# Redesigning a minibinder against a cellobiose-specific IIA component

The target was the PTS system cellobiose-specific IIA component from Bacillota.

Target sequence: MSEKEKKVLEETEESPLVPVAMQIIMHAGDARLRITDALKSAKQFDFKRADEEMKEAKHEITLAHNCQTEIIQDEASGISYGFSLLFAHAQDTMMTINSEVRMAYEIIDVLKLINEKIS

Starting binder sequence: DDDDDDDEDEFFFEMLQQRLRMSIRFARSVLASGSGATSEAIAAAISSLSTALSFLRQYPQFLQDPEFRRQIEEALELIEELERMQ

The predicted pose of the binder on its target:
Amino acid sequence: MSEKEKKVLEETEESPLVPVAMQIIMHAGDARLRITDALKSAKQFDFKRADEEMKEAKHEITLAHNCQTEIIQDEASGISYGFSLLFAHAQDTMMTINSEVRMAYEIIDVLKLINEKIS
Amino acid sequence: DDDDDDDEDEFFFEMLQQRLRMSIRFARSVLASGSGATSEAIAAAISSLSTALSFLRQYPQFLQDPEFRRQIEEALELIEELERMQ
Repeated sequence: MSEKEKKVLEETEESPLVPVAMQIIMHAGDARLRITDALKSAKQFDFKRADEEMKEAKHEITLAHNCQTEIIQDEASGISYGFSLLFAHAQDTMMTINSEVRMAYEIIDVLKLINEKIS
Repeated sequence: DDDDDDDEDEFFFEMLQQRLRMSIRFARSVLASGSGATSEAIAAAISSLSTALSFLRQYPQFLQDPEFRRQIEEALELIEELERMQ
């Protein structure tokens, strides 16, 4: 392996943004699974379970947020970590999941109203 | 409930602000490379800026912040400059 190739590998392996991005993506995926389960429960009119599963989804979103808090605070104070496409995609995924949570709550609320009328 | 929504908005405000700032810095570095910039880097910079801007449709309330508006204007100008490099 050339000295140039060794330097490239060392630089990519030492980026602090990549492991944070992977943690965010993991928690984001878990949040999506919880949202899916909450909607399944709500379709069965099990709103207690649906609400619990939505709280679990929001908890996963909080964990994803906590993974990047130090980076966000450092960037706000003028420290730069450079650019990572993976980290940018992780943040974009969080923005998308937040929209999914808000939509899921609206769907659950509609199902609650439907259940009241057919009961 | 309203307080919970405000806390979540503040987190996503800070995250989107940092996300956009990061893309602006990357785009500036690609422009500074001039003829040394690869077409892949130019495309990545345009894509990163465009994606960050697209999330504003979900958070129109963030447009009330004057610093955020300045970042948006800079991002749009950078996209135009990068497109001229292609």

All structures and outcomes were computed rather than measured, with each effect judged by comparing predicted interfaces.

## Candidate 1: F12W and Q18L

In binder helix 1, Phe12 lay against target Ile61, Met94, Met95 and Asn98, while Gln18 touched target Ile72. With F12W and Q18L, predicted affinity increased, and this became the working design.

Trp12 kept the same partners, and Leu18 added target Glu75 and Phe87. Both plausibly buried more nonpolar surface, although their contributions could not be separated.

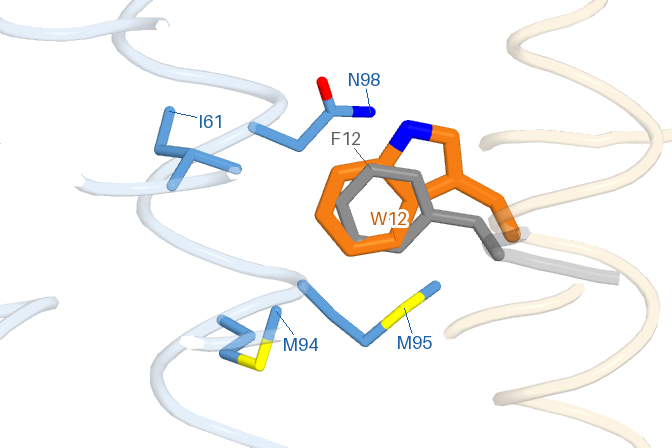
F12W is shown with the old side chain in gray, the new one in orange, and target Ile61, Met94, Met95 and Asn98 in blue. Only one of the repeated predictions is pictured each time, with dashes for its possible hydrogen bonds; the description keeps to bonds found in a majority of the models.

## Candidate 2: F11Q, W12V and M22S

These mutations replaced three helix 1 residues: Phe11 beside target Ile61 and His65, Trp12 in the patch around target Met94, and Met22 against target Leu17 and Phe87. The candidate was predicted to bind more weakly and was dropped.

No reliable binding arrangement emerged, so the loss of hydrophobic bulk was only a likely explanation.

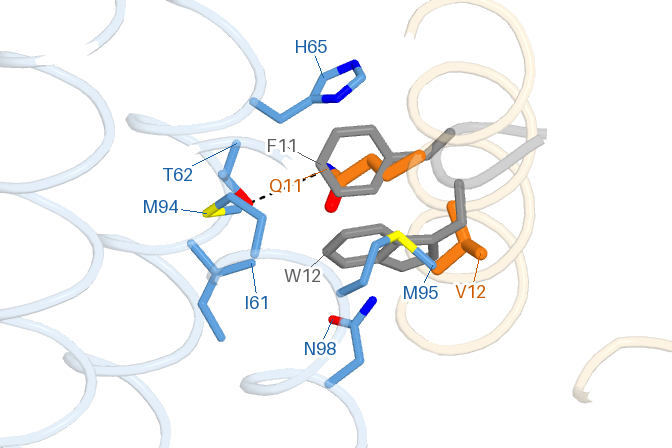
W12V and F11Q are shown near target Ile61, His65, Met94 and Met95.

## Candidate 3: R25V and Y59F

Binder Arg25, in helix 1, formed a salt bridge with target Glu75 and a hydrogen bond with Ser80. The binder's loop residue Tyr59 touched target Met95 and hydrogen-bonded to Asn98. Predicted affinity decreased sharply with R25V and Y59F, and neither was kept.

The complex could not be modelled with confidence. Both mutations removed polar groups used at the interface, so this candidate alone could not assign the blame.

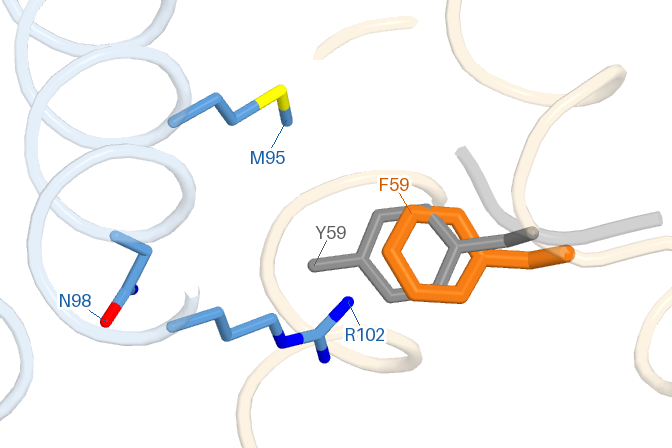
Y59F is shown beside target Met95, Asn98 and Arg102.

## Candidate 4: R25E, F26L and Y59F

Binder Arg25 and Tyr59 were replaced again, along with helix 1 residue Phe26, which rested on target Phe83. The combination was predicted to destabilize the complex greatly, and the working design stood.

The binder's placement was uncertain. Glutamate at position 25 would forfeit the salt bridge and might also repel target Glu75.

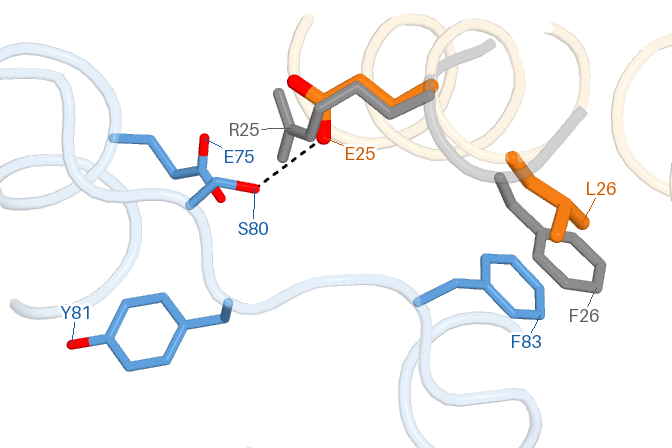
R25E and F26L appear with target Glu75, Ser80, Tyr81 and Phe83.

## Candidate 5: S23V, A44K and S48Q

Binder Ser23 in helix 1 and Ser48 in helix 2 only grazed target Phe83, and Ala44 in helix 2 had no lasting target contact. Much weaker binding was predicted, and the candidate was discarded.

There was no dependable structure to explain why. Larger side chains may have crowded target Phe83 or disturbed the packing of the binder's own helices.

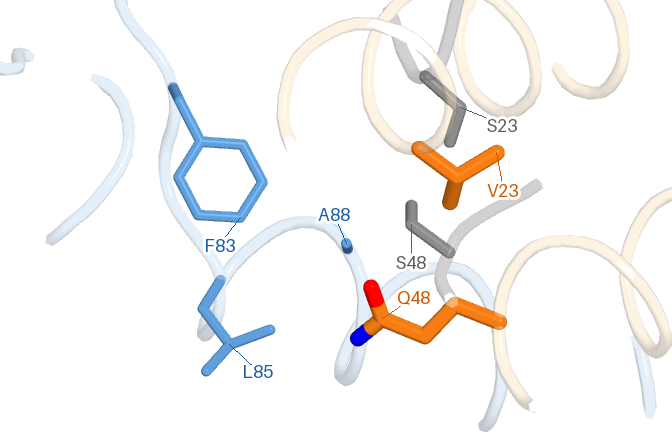
S48Q and S23V appear near target Phe83, Leu85 and Ala88.

## Candidate 6: F11R

Binder Phe11 lay against target Ile61 and His65. F11R alone produced a large increase in predicted affinity and entered the working design.

Arg11 retained the His65 contact, binder Trp12 now reached that histidine too, and binder Arg25 lost its hydrogen bond to target Ser80. A long, flexible side chain with a charged tip may have suited this partly polar site, but the contacts did not explain the size of the gain.

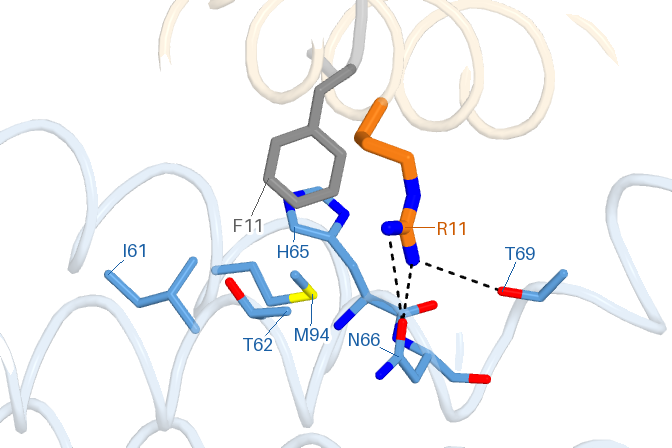
F11R is shown among target Ile61, Thr62, His65, Asn66 and Thr69.

## Candidate 7: M22L

Binder Met22 touched target Phe87 before being exchanged for leucine. Predicted affinity was essentially unchanged, so methionine stayed.

Leu22 made the same contact, and binder Glu8 gained a salt bridge with target Lys58. Either hydrophobic side chain apparently served at position 22.

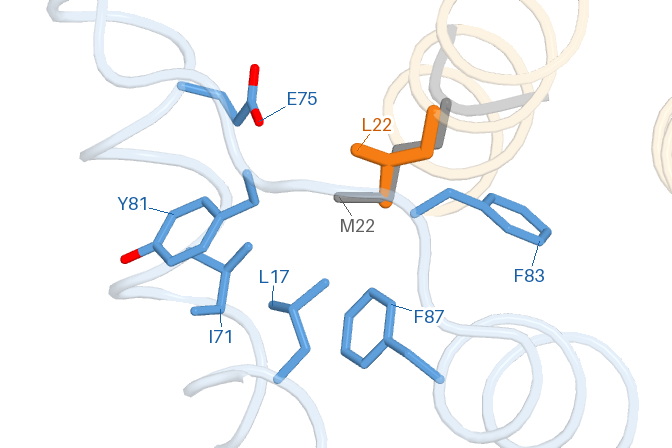
M22L is shown with target Leu17, Tyr81, Phe83 and Phe87.

## Candidate 8: S29E, A44I and F55Y

Binder Ser29 in helix 1 and Ala44 in helix 2 had no regular target partners, while Phe55 in helix 2 lay on target Asp92 and Met95. The three mutations were predicted to stabilize the complex and were carried forward.

Ile44 reached target Phe83 and Leu85, Tyr55 kept the ring contacts while hydrogen-bonding to Asp92, and Glu29 stayed off the interface. Elsewhere, binder Glu8 paired with target Lys58, Leu18 reached target Ile71, and Arg19 bonded to the backbone of target Ala88. Added hydrophobic packing and hydrogen bonding were both plausible causes.

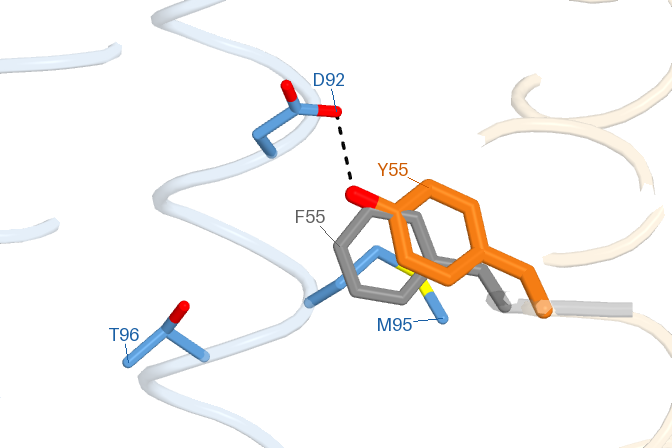
F55Y is shown beside target Asp92, Met95 and Thr96.

## Candidate 9: R11F, W12F and Y55F

The original phenylalanines replaced binder Arg11 beside target His65, Trp12 in the patch around target Met94, and Tyr55 at target Asp92. Predicted affinity decreased, and the reversions were rejected.

Phe11 touched target Thr62 and His65, but Phe12 did not reach His65, and Phe55 could not hydrogen-bond to Asp92. A new salt bridge from binder Asp9 to target Arg102 apparently did not compensate. The result agreed with the earlier gains without isolating any one position.

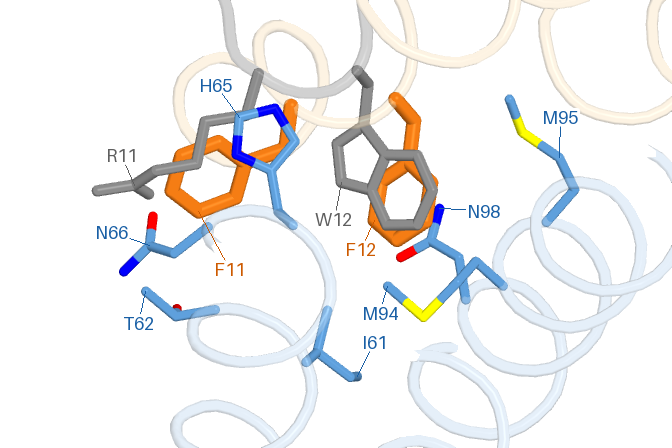
W12F and R11F appear with target Ile61, Thr62, His65 and Met94.

## Candidate 10: W12F, R19Y and S48V

Binder Trp12 occupied its mostly hydrophobic patch, and Ser48 touched target Phe83. In helix 1, Arg19 formed a salt bridge with target Asp92, lay against Gln91 and Ala88, and bonded to the latter's backbone. This candidate was predicted to bind far more weakly and was set aside.

Its new contacts could not be established. Tyrosine could not have supplied the salt bridge, a plausible cost, though the other two mutations may also have mattered.

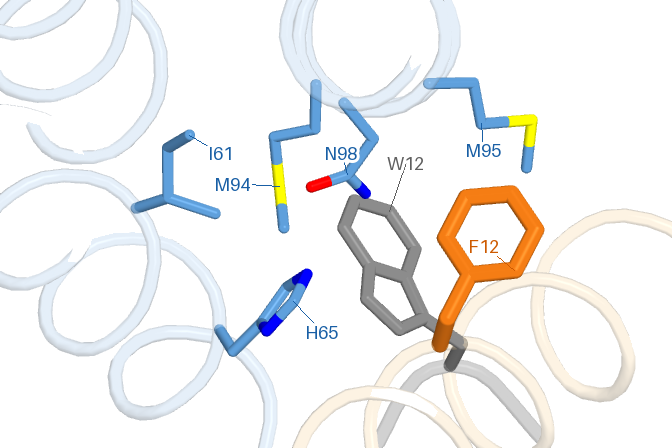
W12F is shown among target Ile61, His65, Met94, Met95 and Asn98.

## Candidate 11: M15N, L18H and R25T

Along binder helix 1, Met15 contacted target His65, Gln68, Gln91, Met94 and Met95. Leu18 met target Ile71, Ile72, Glu75 and Phe87, and Arg25 engaged target Glu75, Ser80 and the Tyr81 backbone. The mutations were predicted to destabilize the complex severely and were not adopted.

Asn15 hydrogen-bonded to target Gln68 and Gln91, and His18 to target Glu75 and Gln91. However, much of the hydrophobic packing disappeared, and Thr25 lost touch with the target. Polar groups give up bonds to water when buried, so the new hydrogen bonds probably could not repay these losses.

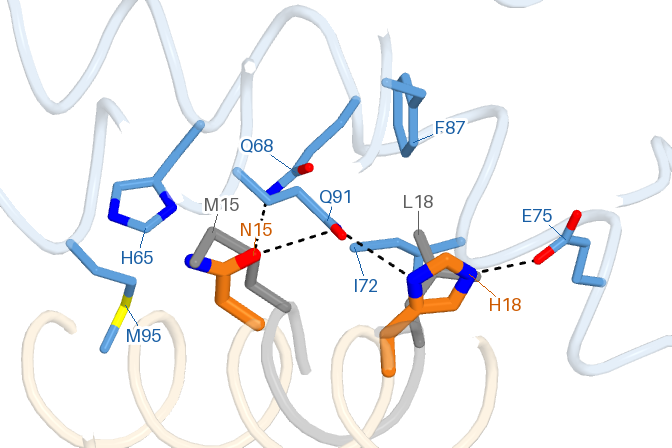
M15N and L18H appear with target His65, Gln68, Ile72, Glu75 and Gln91.

## Candidate 12: S33A

Binder Ser33, in helix 1, made no persistent contact with the target. S33A left predicted affinity about where it was, and serine was retained.

Ala33 also found no partner, consistent with a position outside the interface.

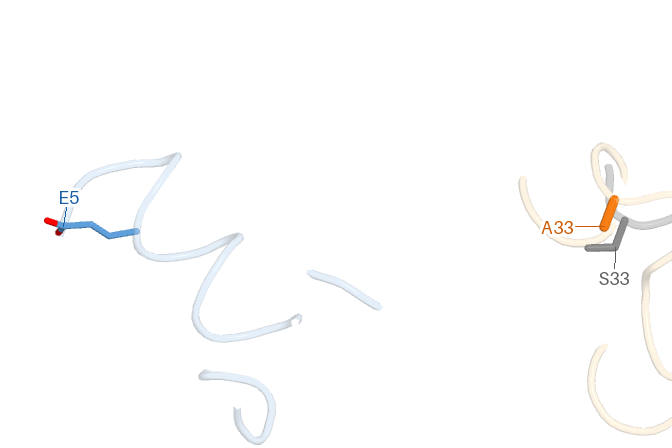
S33A is shown with target Glu5.

## Candidate 13: R11Q, R19H and Y55R

Binder Arg11 rested on target His65, while binder Arg19 and Tyr55 both engaged target Asp92, through a salt bridge and a hydrogen bond respectively. A large decrease in predicted affinity followed, leaving the working design in place.

Gln11 still touched His65, but His19 kept only target Gln91. Arg55 took over the Asp92 salt bridge, touched target Met95 and hydrogen-bonded to Thr96. Pairing with Asp92 was thus apparently insufficient: the arginines at 11 and 19, or the ring at 55, probably supplied something more.

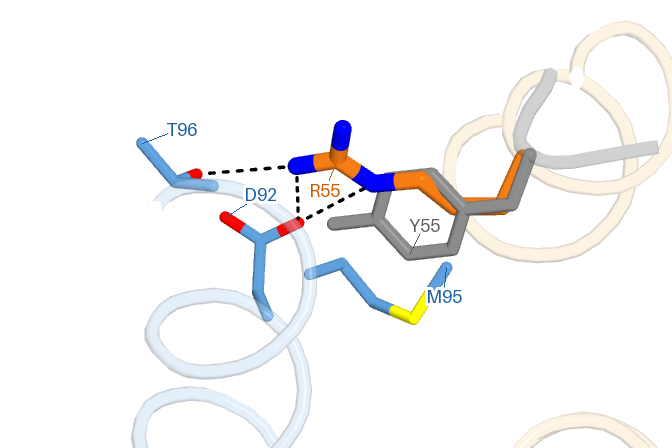
Y55R is shown beside target Asp92, Met95 and Thr96.

## Candidate 14: E14Q, G36D and Y59F

Binder Glu14, in helix 1, touched target Ile72. In the binder's loops, Gly36 had no stable target contact, and Tyr59 touched target Met95 and hydrogen-bonded to Asn98. The candidate was predicted to bind more tightly and became the working design.

Gln14 stayed on Ile72, Asp36 found no partner, and Phe59 kept only Met95. Binder Arg11 gained a hydrogen bond and packing with target Thr62, while binder Leu16 lost target Met95. These shifts did not clearly explain the gain. The Tyr59 hydroxyl did appear dispensable, which pointed toward the loss of Arg25 as a shared problem in candidates 3 and 4.

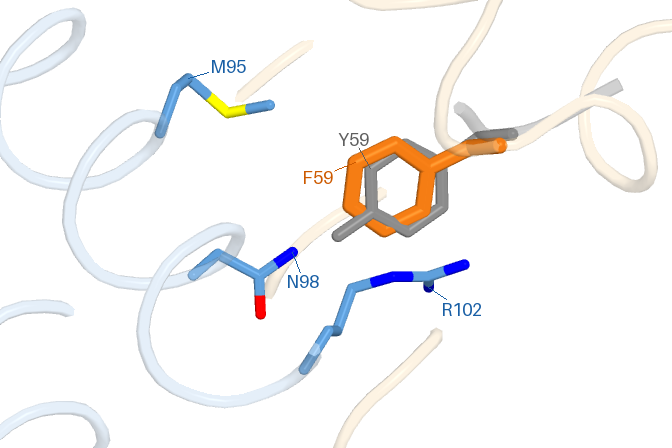
Y59F appears with target Met95, Asn98 and Arg102.

## Candidate 15: M22L, S33A and T38S

Binder Met22 now contacted target Leu17, Glu75, Tyr81 and Phe87, whereas binder Ser33 and loop residue Thr38 lay outside the interface. Binding was predicted to be about as tight as before, and the mutations were not kept.

Leu22 held on to Tyr81 and Phe87 alone, suggesting that methionine's longer reach added little.

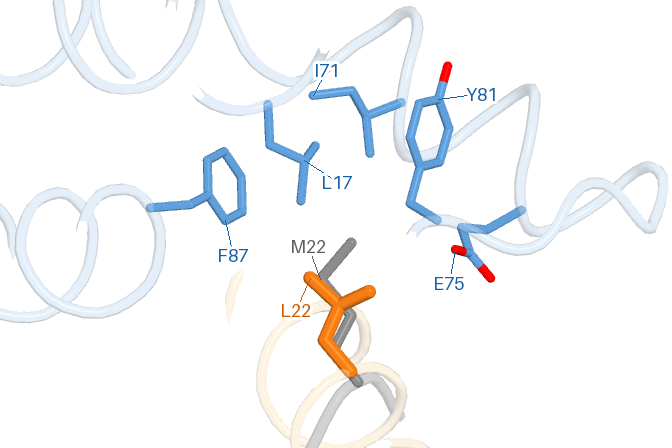
M22L is shown among target Leu17, Glu75, Tyr81 and Phe87.

## Candidate 16: M22L and T38S

This candidate changed binder Met22, beside target Tyr81 and Phe87, and the noncontacting Thr38, but left Ser33 alone. The predicted stability of the complex hardly moved, so the working design remained.

Leu22 again touched both aromatic residues. Comparison with candidate 15 supported S33A being neutral.

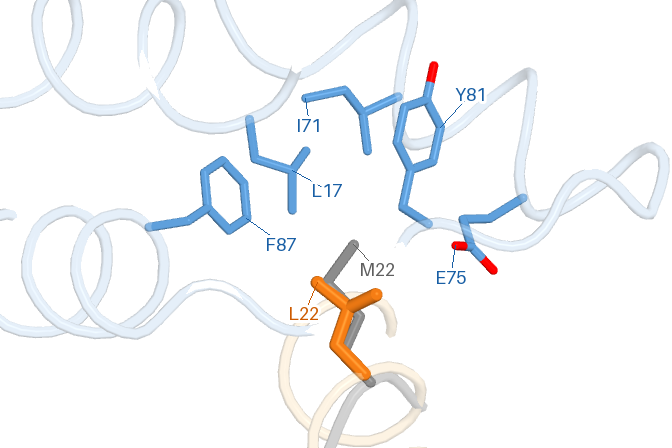
M22L appears near target Ile71, Tyr81 and Phe87.

## Candidate 17: M22L, T38S and E80A

The same pair of mutations was joined by E80A in binder helix 4, where Glu80 had no consistent target partner. No appreciable change in affinity was predicted, and nothing was carried forward.

Ala80 and Ser38 stayed off the interface, and Leu22 retained only target Phe87. That may have been the contact that mattered at position 22.

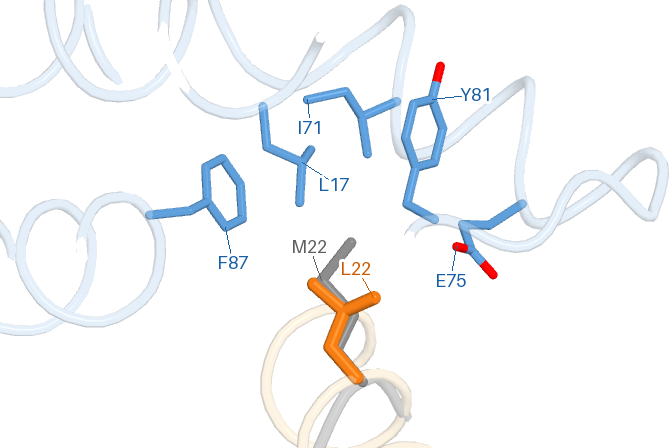
M22L is shown beside target Leu17, Tyr81 and Phe87.

## Candidate 18: M22L, F26G and T38S

Here M22L and T38S came with F26G, which removed the binder ring lying on target Phe83. Predicted affinity stayed roughly level, and the working design was kept.

Gly26 only brushed Phe83, while Leu22 touched target Tyr81 and Phe87. Set against candidate 16, this suggested that Phe26 contributed little, perhaps because binder Ile44 and Ser48 also covered Phe83.

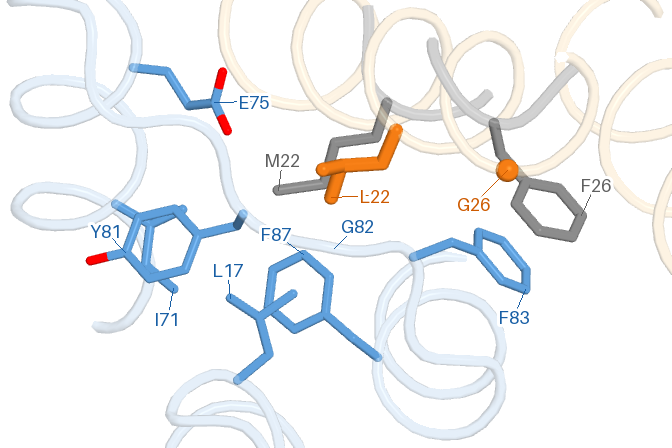
M22L and F26G appear with target Tyr81, Gly82, Phe83 and Phe87.

## The final design

Candidate 14 was the best overall and was predicted to bind far more tightly than the starting design. It carried F11R, F12W, E14Q, Q18L, S29E, G36D, A44I, F55Y and Y59F.

Final binder sequence: DDDDDDDEDERWFQMLQLRLRMSIRFAREVLASGSDATSEAIAIAISSLSTALSYLRQFPQFLQDPEFRRQIEEALELIEELERMQ

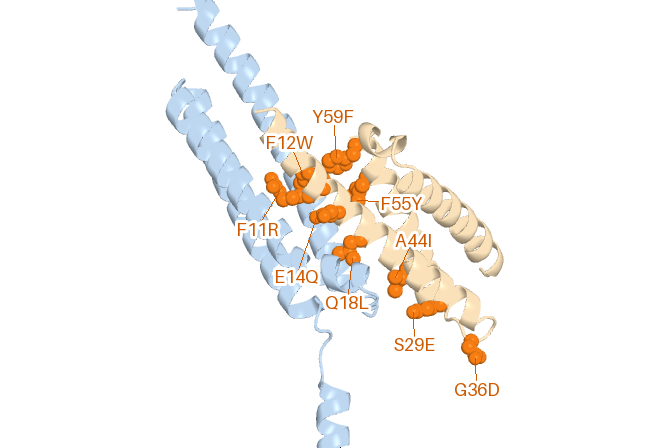
The whole final complex is shown with the target in pale blue, the binder in pale orange, and side chains that differ from the start as orange spheres.

## What this target wants from a binder

The predictions favored a hydrophobic stripe along binder helix 1: Trp12 and Met15 against target Met94 and Met95, Leu18 against target Ile71, Ile72 and Phe87, and methionine or leucine at 22 against Phe87. Helix 2 added Ile44 on target Phe83 and Leu85, and Tyr55 on target Asp92 and Met95. Most of these preferences were inferred from mutations made in groups.

They also favored three binder arginines. Arg11, beside target Thr62 and His65, gave the only predicted gain traced to a single mutation. Arg19 paired with target Asp92 and Arg25 with target Glu75, and every candidate lacking either was predicted to bind far more weakly, though each carried other mutations too.

The binder's Phe26 ring, its Tyr59 hydroxyl and the mutations tried at 33, 38 and 80 seemed to matter little. The predictions argued against replacing the hydrophobic stripe with small or polar residues, removing the salt-bridging arginines, or combining Val23, Lys44 and Gln48 near target Phe83.